The target is a bacterial nuclear transport factor 2 family protein.

Its sequence: MEISTDPGREVFEAIDLPQNGAIGDEPAAIAQALYGTQEFIEGNYTEESLFVGMDPTQAVLLFTRLGLADDSVRGIRYRLEFVPYEGEQWELVWAGQQFMCWPGRGHENWETELCY

Our starting minibinder: QVVYYDEAGRRIVRFLLRLMLRLHRLYLAAKALGFGEIAEPIYRRLFSFIKRQIQQTPVRRKSSADDAARRQ

In silico complex, binder last:
């Protein structure tokens, strides 16, 4: 199987970290709690967390939402950096986002430009 | 309204992340005790294996008709 690579901070739009909810033992659960849906989304909505970078001092997660109910935005992808925290936990220390637009609403690849 | 995790993938990744952190602490301890040269190649191999397993395990969240029926 092929290992996904980290696209890097430079191709994401940095976003502010929320004041709370940034530490836990499951990076995917942290991502879902911060950026995932809190309501059912009908249709072909999906969320996926996949690690794309790993070393003893940090982990990099891509959290991808696809099939949004929005008229222009099809998906939002977050790049999330975590560092080890006491008690075998992880702390979110950097976040950035990218968008993917519906056909006819802008770029159909992952980019930081807004959809229209 | 039902959205759920792929519990198998989630549990595997959580376990592997804990294992990776413990492996790193063990390596640092062995290095501090003077066994760094012996421990380093073992550590590298085990870390690379764990990293590969983590990076090949997506954690997905979705809903399904089967799960909705079971919850009623």

Every structure here is a prediction, and every change in binding is a computational model's judgment of a predicted interface, not a measurement.

We begin with R10M+R61Q. The binder's Arg10 forms a salt bridge with target Glu26. Its Arg61 forms one with target Glu47, while touching Gln32 and hydrogen-bonding to the Thr37 backbone. The calculation disfavors the pair. Met10 only grazes the target, and Gln61 keeps just its packing and backbone bond with Glu47. Losing positive charge opposite acidic residues is the likely cost, and the starting design remains the current lead.

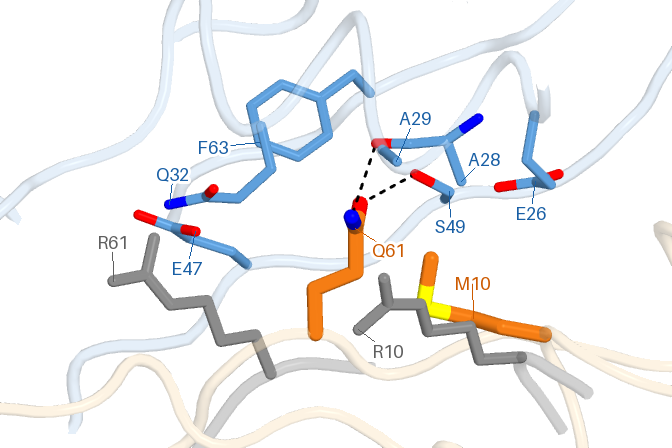
R10M and R61Q near target Glu26, Gln32 and Glu47, with old side chains gray, new ones orange and target residues blue. Dashes in these pictures mark polar contacts in a single prediction; the text follows the consensus of the predictions, so the two can differ.

Round two is R18K+R60N. Binder Arg18 pairs with target Asp25, and binder Arg60 with target Glu48. This is expected to hurt. The pose shifts: Lys18 rests against Glu88, Asn60 hydrogen-bonds to the Ser49 backbone, and both original salt bridges disappear, along with Arg10's. Keeping a positive charge at 18 does not preserve its pairing in this variant.

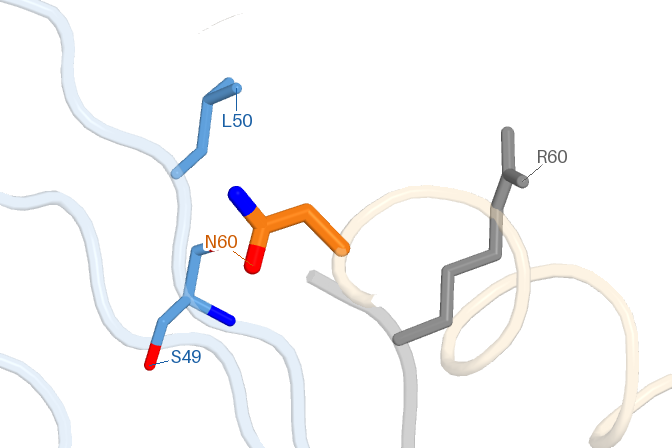
R60N beside target Ser49 and Leu50, with the old binder overlaid on the new pose.

Next comes M20F+P58W. Met20, on the binder's first helix, lies against target Met54 and Trp90, and Pro58, in a binder loop, against target Glu48 and Leu50. The calculation strongly disfavors this variant. Phe20 keeps Met54 but exchanges Trp90 for Asp55 and Pro56, Trp58 touches what proline did, and binder Leu17 loses target Phe51. Bulky rings may fit poorly here, though we cannot say which matters more.

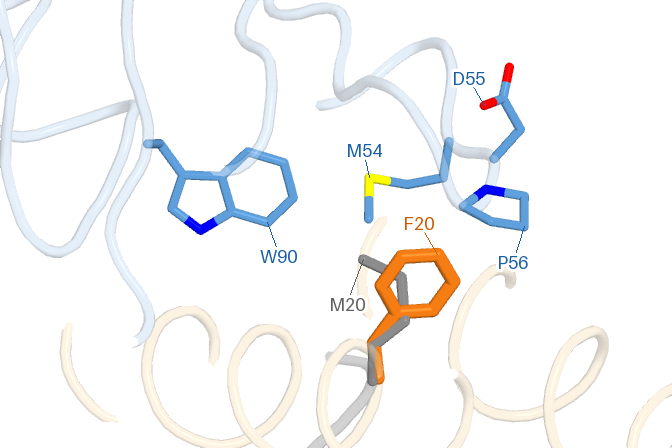
M20F among target Met54, Asp55, Pro56 and Trp90.

In round four we have R14S+R60N. Binder Arg14 leans on target Glu26, and Arg60 has its salt bridge to Glu48. The substitutions are expected to hurt. Ser14 hydrogen-bonds to Glu26 and Asn60 still touches Glu48, but neither carries a charge. Both variants with Asn60 lose the Glu48 bridge, which suggests that it matters, although R60N is never tested alone.

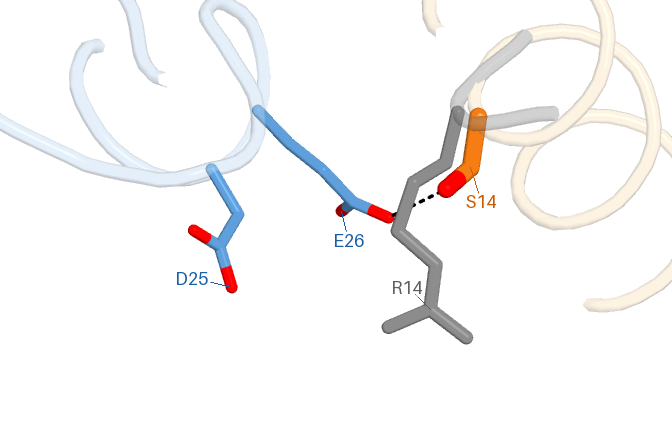
R14S next to target Asp25 and Glu26.

Now consider R22L+Q55E. The binder's Arg22 pairs with target Glu88, while its Gln55 touches target Phe51 and hydrogen-bonds to the Val52 backbone. The pair is disfavored by the calculation. Leu22 finds no stable partner, and binder Leu21 also loses Glu88. Glu55 sits against Phe51 and Met54 without the hydrogen bond. Both substitutions make the binder more negative, probably a poor match for this acidic target.

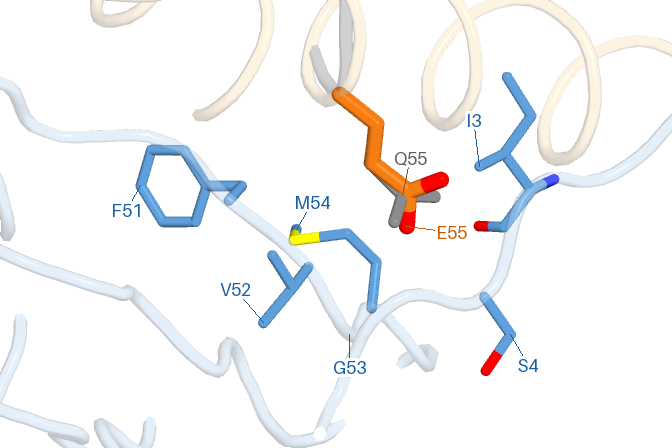
Q55E with target Phe51, Val52, Gly53 and Met54.

Round six brings Q1A+T57I. Gln1, at the binder's tip, touches target Phe40, and Thr57, in a binder loop, just brushes target Ser49 and Leu50. We expect this to hurt. Yet Ala1 and Ile57 keep the same partners, so the contacts do not explain the result.

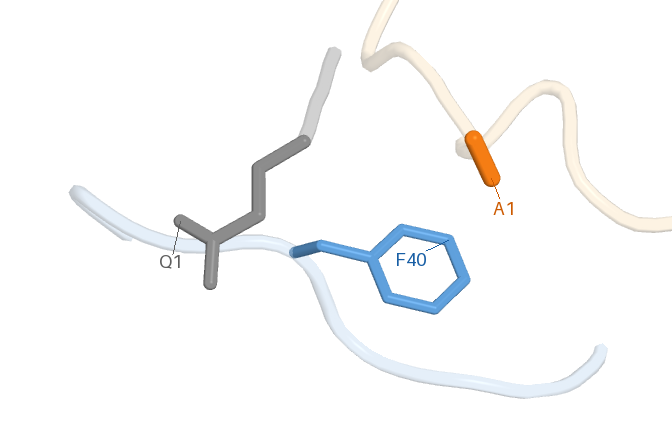
Q1A beside target Phe40, with the old binder superposed on the new pose.

Then R10Y+Y43V replaces the binder arginine paired with target Glu26, along with a tyrosine on the second helix that skims target Pro56. The calculation disfavors it. Tyr10 settles against Ala28, and Val43 makes no lasting contact. As with methionine, a neutral residue at 10 gives up the Glu26 bridge, a plausible part of the loss.

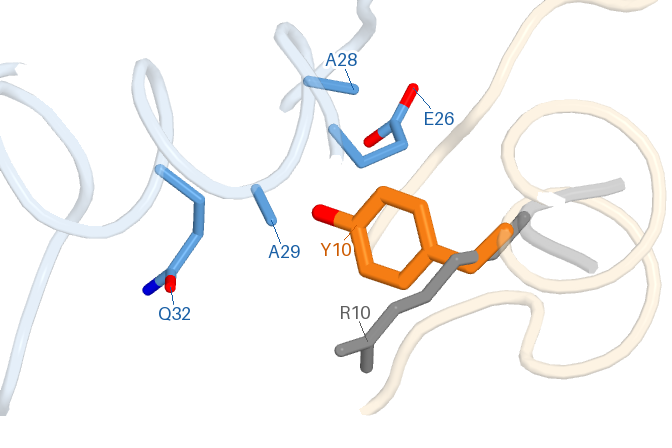
R10Y near target Glu26, Ala28, Ala29 and Gln32.

Round eight is L17V+L21Y, both on the binder's first helix. Leu17 nestles among target Pro27, Phe51, Met54 and Trp90, and Leu21 meets Pro84, Glu88 and Trp90. This is expected to hurt badly. No reliable pose emerges, so there are no new contacts to read. Valine may underfill the hydrophobic patch, or tyrosine may crowd its edge.

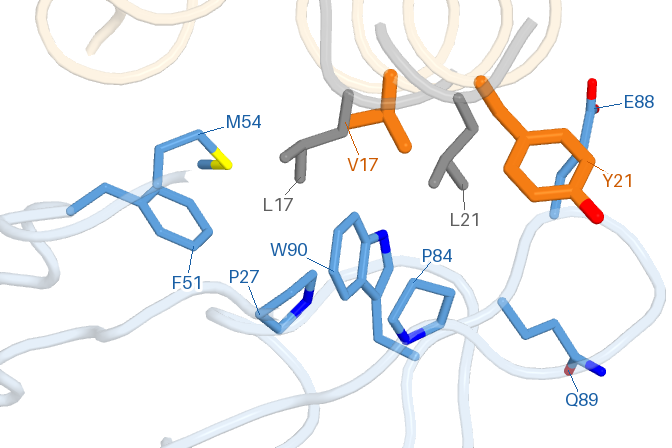
L17V and L21Y near target Pro27, Phe51, Met54, Pro84 and Trp90, with the variant placed on the earlier design's pose.

We turn to F47P+T57Q. Phe47, on the binder's second helix, covers target Met54, Asp55 and Pro56, while Thr57 is only marginally in contact. The calculation heavily disfavors this pair and cannot place the binder with confidence. Proline is the natural suspect, since it removes the aromatic ring and tends to break helices, but Gln57 may contribute.

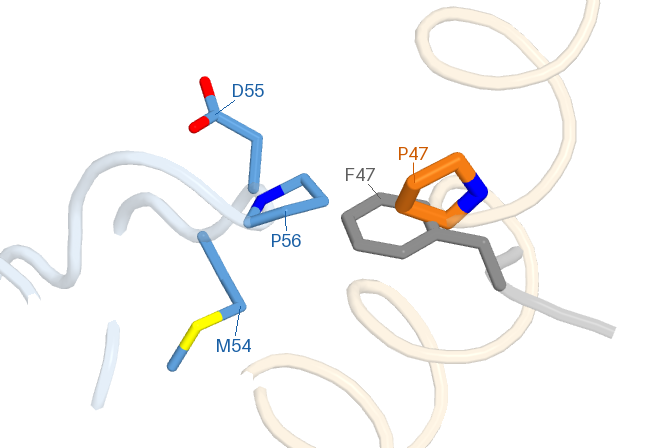
F47P with target Met54, Asp55 and Pro56.

Round ten, T57N+P58F, alters neighbors in a binder loop: Thr57 grazes target Ser49 and Leu50, and Pro58 rests on Glu48 and Leu50. It is expected to hurt. The binder shifts, Asn57 has no consistent partner, Phe58 moves to Ala28, Ser49 and Phe51, and Arg10 loses Glu26. Both aromatic replacements at 58 occur in disfavored variants, perhaps because proline shapes the approach to the binder's strand.

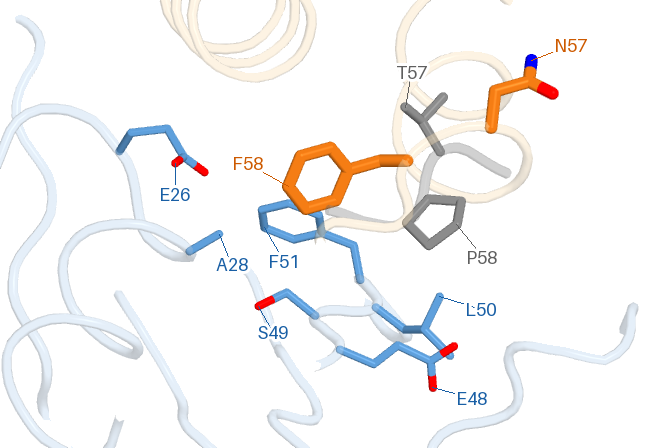
P58F and T57N near target Ala28, Glu48, Ser49, Leu50 and Phe51.

Next is R10K+Q56M. Binder Arg10 has its bridge to target Glu26, and binder Gln56 touches target Met1. The calculation disfavors the combination. Met56 keeps that contact, but Lys10 turns to Ala29 and hydrogen-bonds to Gln32. Methionine, tyrosine and lysine at 10 all lose the Glu26 bridge, so arginine's reach and shape may matter as well as its charge.

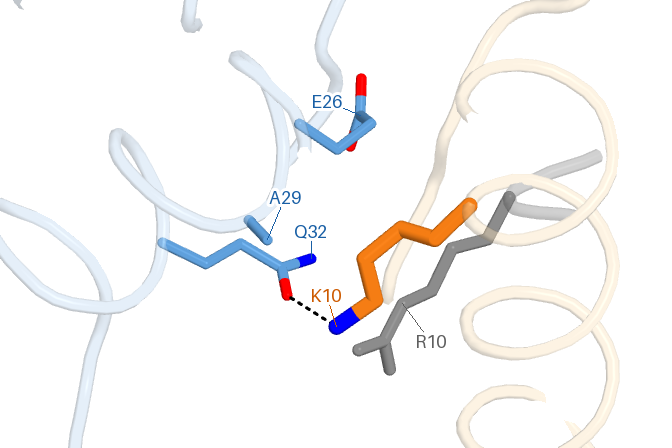
R10K with target Glu26, Ala29 and Gln32.

Round twelve gives us Y5R+V59H. Binder Tyr5 hydrogen-bonds to target Gln32. Val59, on the binder's strand, touches target Ala28 and bonds backbone to backbone with Ser49. These substitutions are expected to hurt. His59 preserves those contacts, but Arg5 has no regular partner, and Arg10 again loses Glu26. The missing polar links are a likely cause, so extra positive charge is no guarantee of a gain.

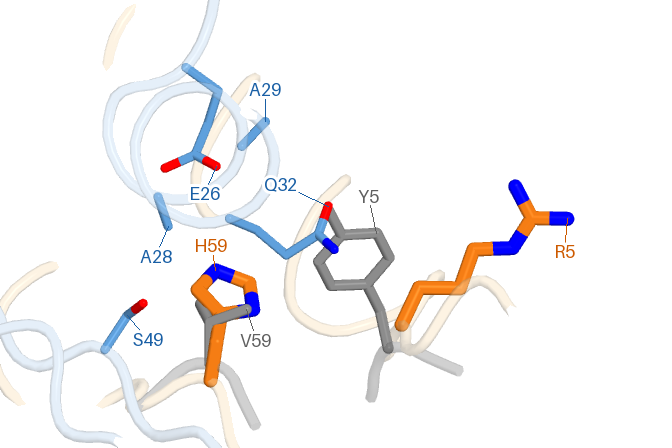
V59H and Y5R near target Ala28, Gln32 and Ser49.

Now take V3L+V59I. The binder's Val3 has no persistent target contact, and its Val59 meets target Ala28 and Ser49. The calculation favors this pair, which becomes the current lead. Leu3 reaches target Thr37, Ile59 keeps the Ser49 backbone bond while losing Ala28, and binder Arg25 gains a salt bridge to target Glu88. Isoleucine, branched like valine, suits a strand, and leucine adds reach, but neither can take the credit alone.

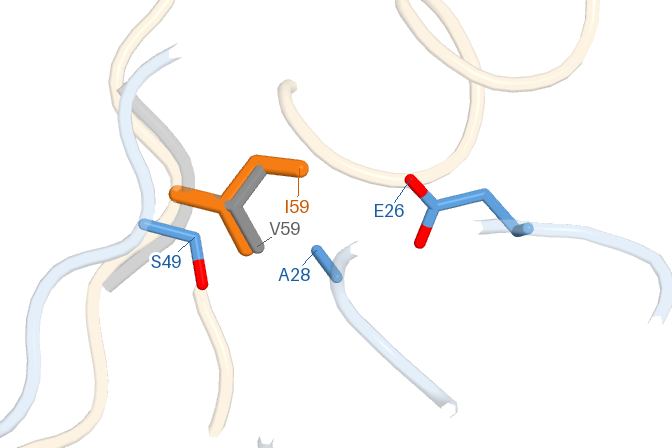
V59I beside target Glu26, Ala28 and Ser49.

On that new lead, round fourteen makes G9A+K62Q. Gly9, in the binder's first helix, has no steady partner, and Lys62, on its strand, touches target Thr46. This is expected to help, and we carry both substitutions forward. Ala9 still has no partner, and Gln62 still touches Thr46. Elsewhere, binder Arg14 gains a salt bridge to target Glu26, while binder Gln55 trades its hydrogen bond to Val52 for packing. Alanine may steady the helix, but the contacts at the substituted positions do not explain the gain.

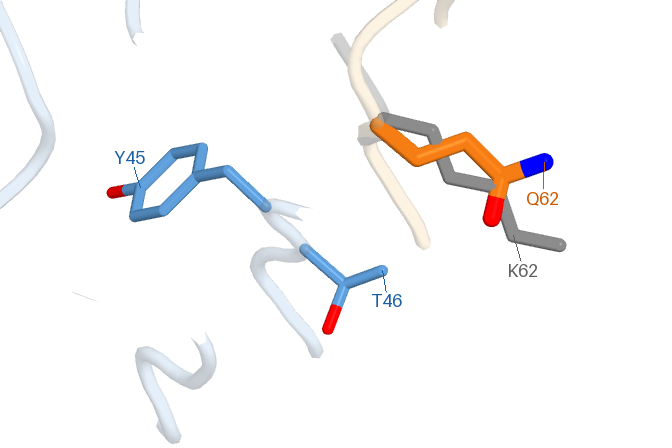
K62Q next to target Tyr45 and Thr46.

Round fifteen is S63T+D66A. In the current lead, binder Ser63 hydrogen-bonds to the backbones of target Gly43 and Tyr45, and binder Asp66 makes no sustained contact. The calculation is essentially indifferent, so the lead stays. Thr63 keeps the Gly43 bond and the backbone pairing with Tyr45, loses the side-chain bond to Tyr45, and touches Phe40. Ala66 remains unengaged. A small hydroxyl side chain of either kind seems acceptable at 63.

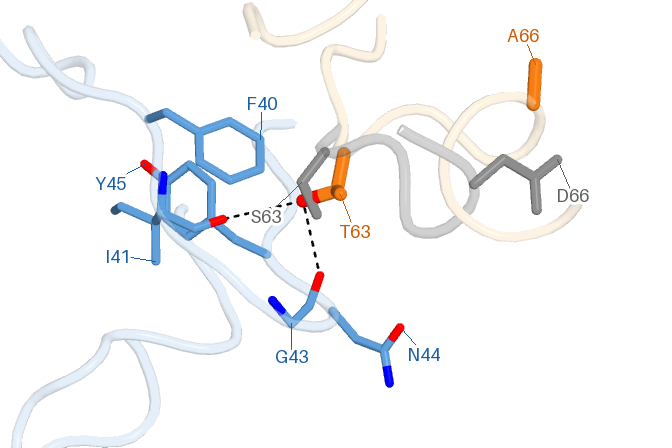
S63T and D66A, with target Phe40, Gly43, Asn44 and Tyr45.

Then comes F47W+S64P. Binder Phe47 covers target Met54, Asp55 and Pro56, and binder Ser64, in a loop, has no stable partner. The pair is expected neither to help nor to hurt, and is not kept. Trp47 covers the same residues, and Pro64 touches target Phe40. Set beside the proline variant at 47, this suggests that an intact helix bearing an aromatic ring suits the site, with no evident reward for a larger ring.

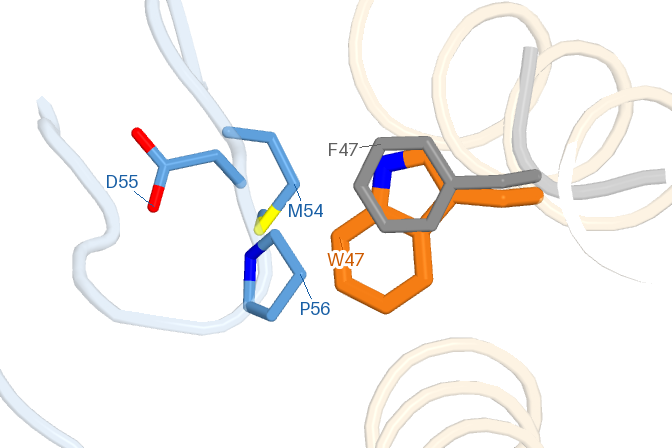
F47W against target Met54, Asp55 and Pro56.

The best design overall is therefore the lead from round fourteen, V3L+G9A+V59I+K62Q. It is favored over the start, and its interface is confidently predicted, although Leu3's contact with target Thr37 does not persist in it.

Its sequence: QVLYYDEAARRIVRFLLRLMLRLHRLYLAAKALGFGEIAEPIYRRLFSFIKRQIQQTPIRRQSSADDAARRQ

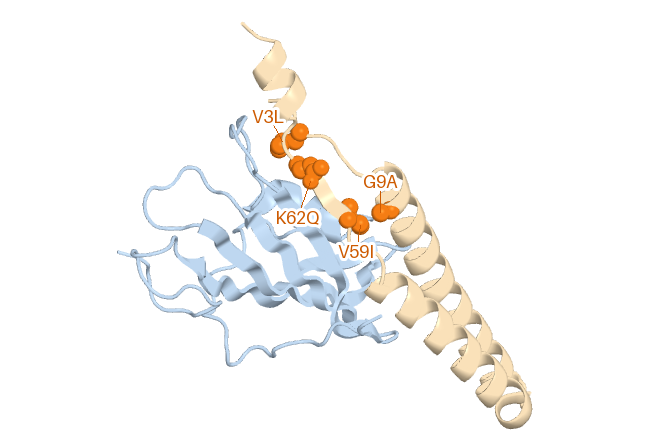
The whole final complex, with the target pale blue, the binder pale orange and side chains that differ from the start as orange spheres.

So what does this target want? The predictions favor a hydrophobic center, with binder Val13, Leu17, Met20, Leu21, Phe47 and Ile54 covering the target's patch around Phe51, Met54 and Trp90. Leucines at 17 and 21 and methionine at 20 look worth keeping, and 47 accepts phenylalanine or tryptophan.

Around that center, they favor arginines facing the target's acids: binder positions 10 and 14 opposite Glu26, 18 opposite Asp25, 22 and 25 opposite Glu88, 60 opposite Glu48, and 61 opposite Glu47. They also favor a binder strand paired with the target's backbone at Glu47 and Ser49, with isoleucine or valine at 59 and serine or threonine at 63, plus Tyr5 bonding to target Gln32.

Since every round changes two residues, the cautions are inferences. The predictions argue against replacing the bridging arginines, even with lysine, against large rings at 20, 21 or 58, against shrinking Leu17, and against proline within the second helix. The predicted gains come from modest substitutions at the margins that leave the hydrophobic center and its salt bridges in place.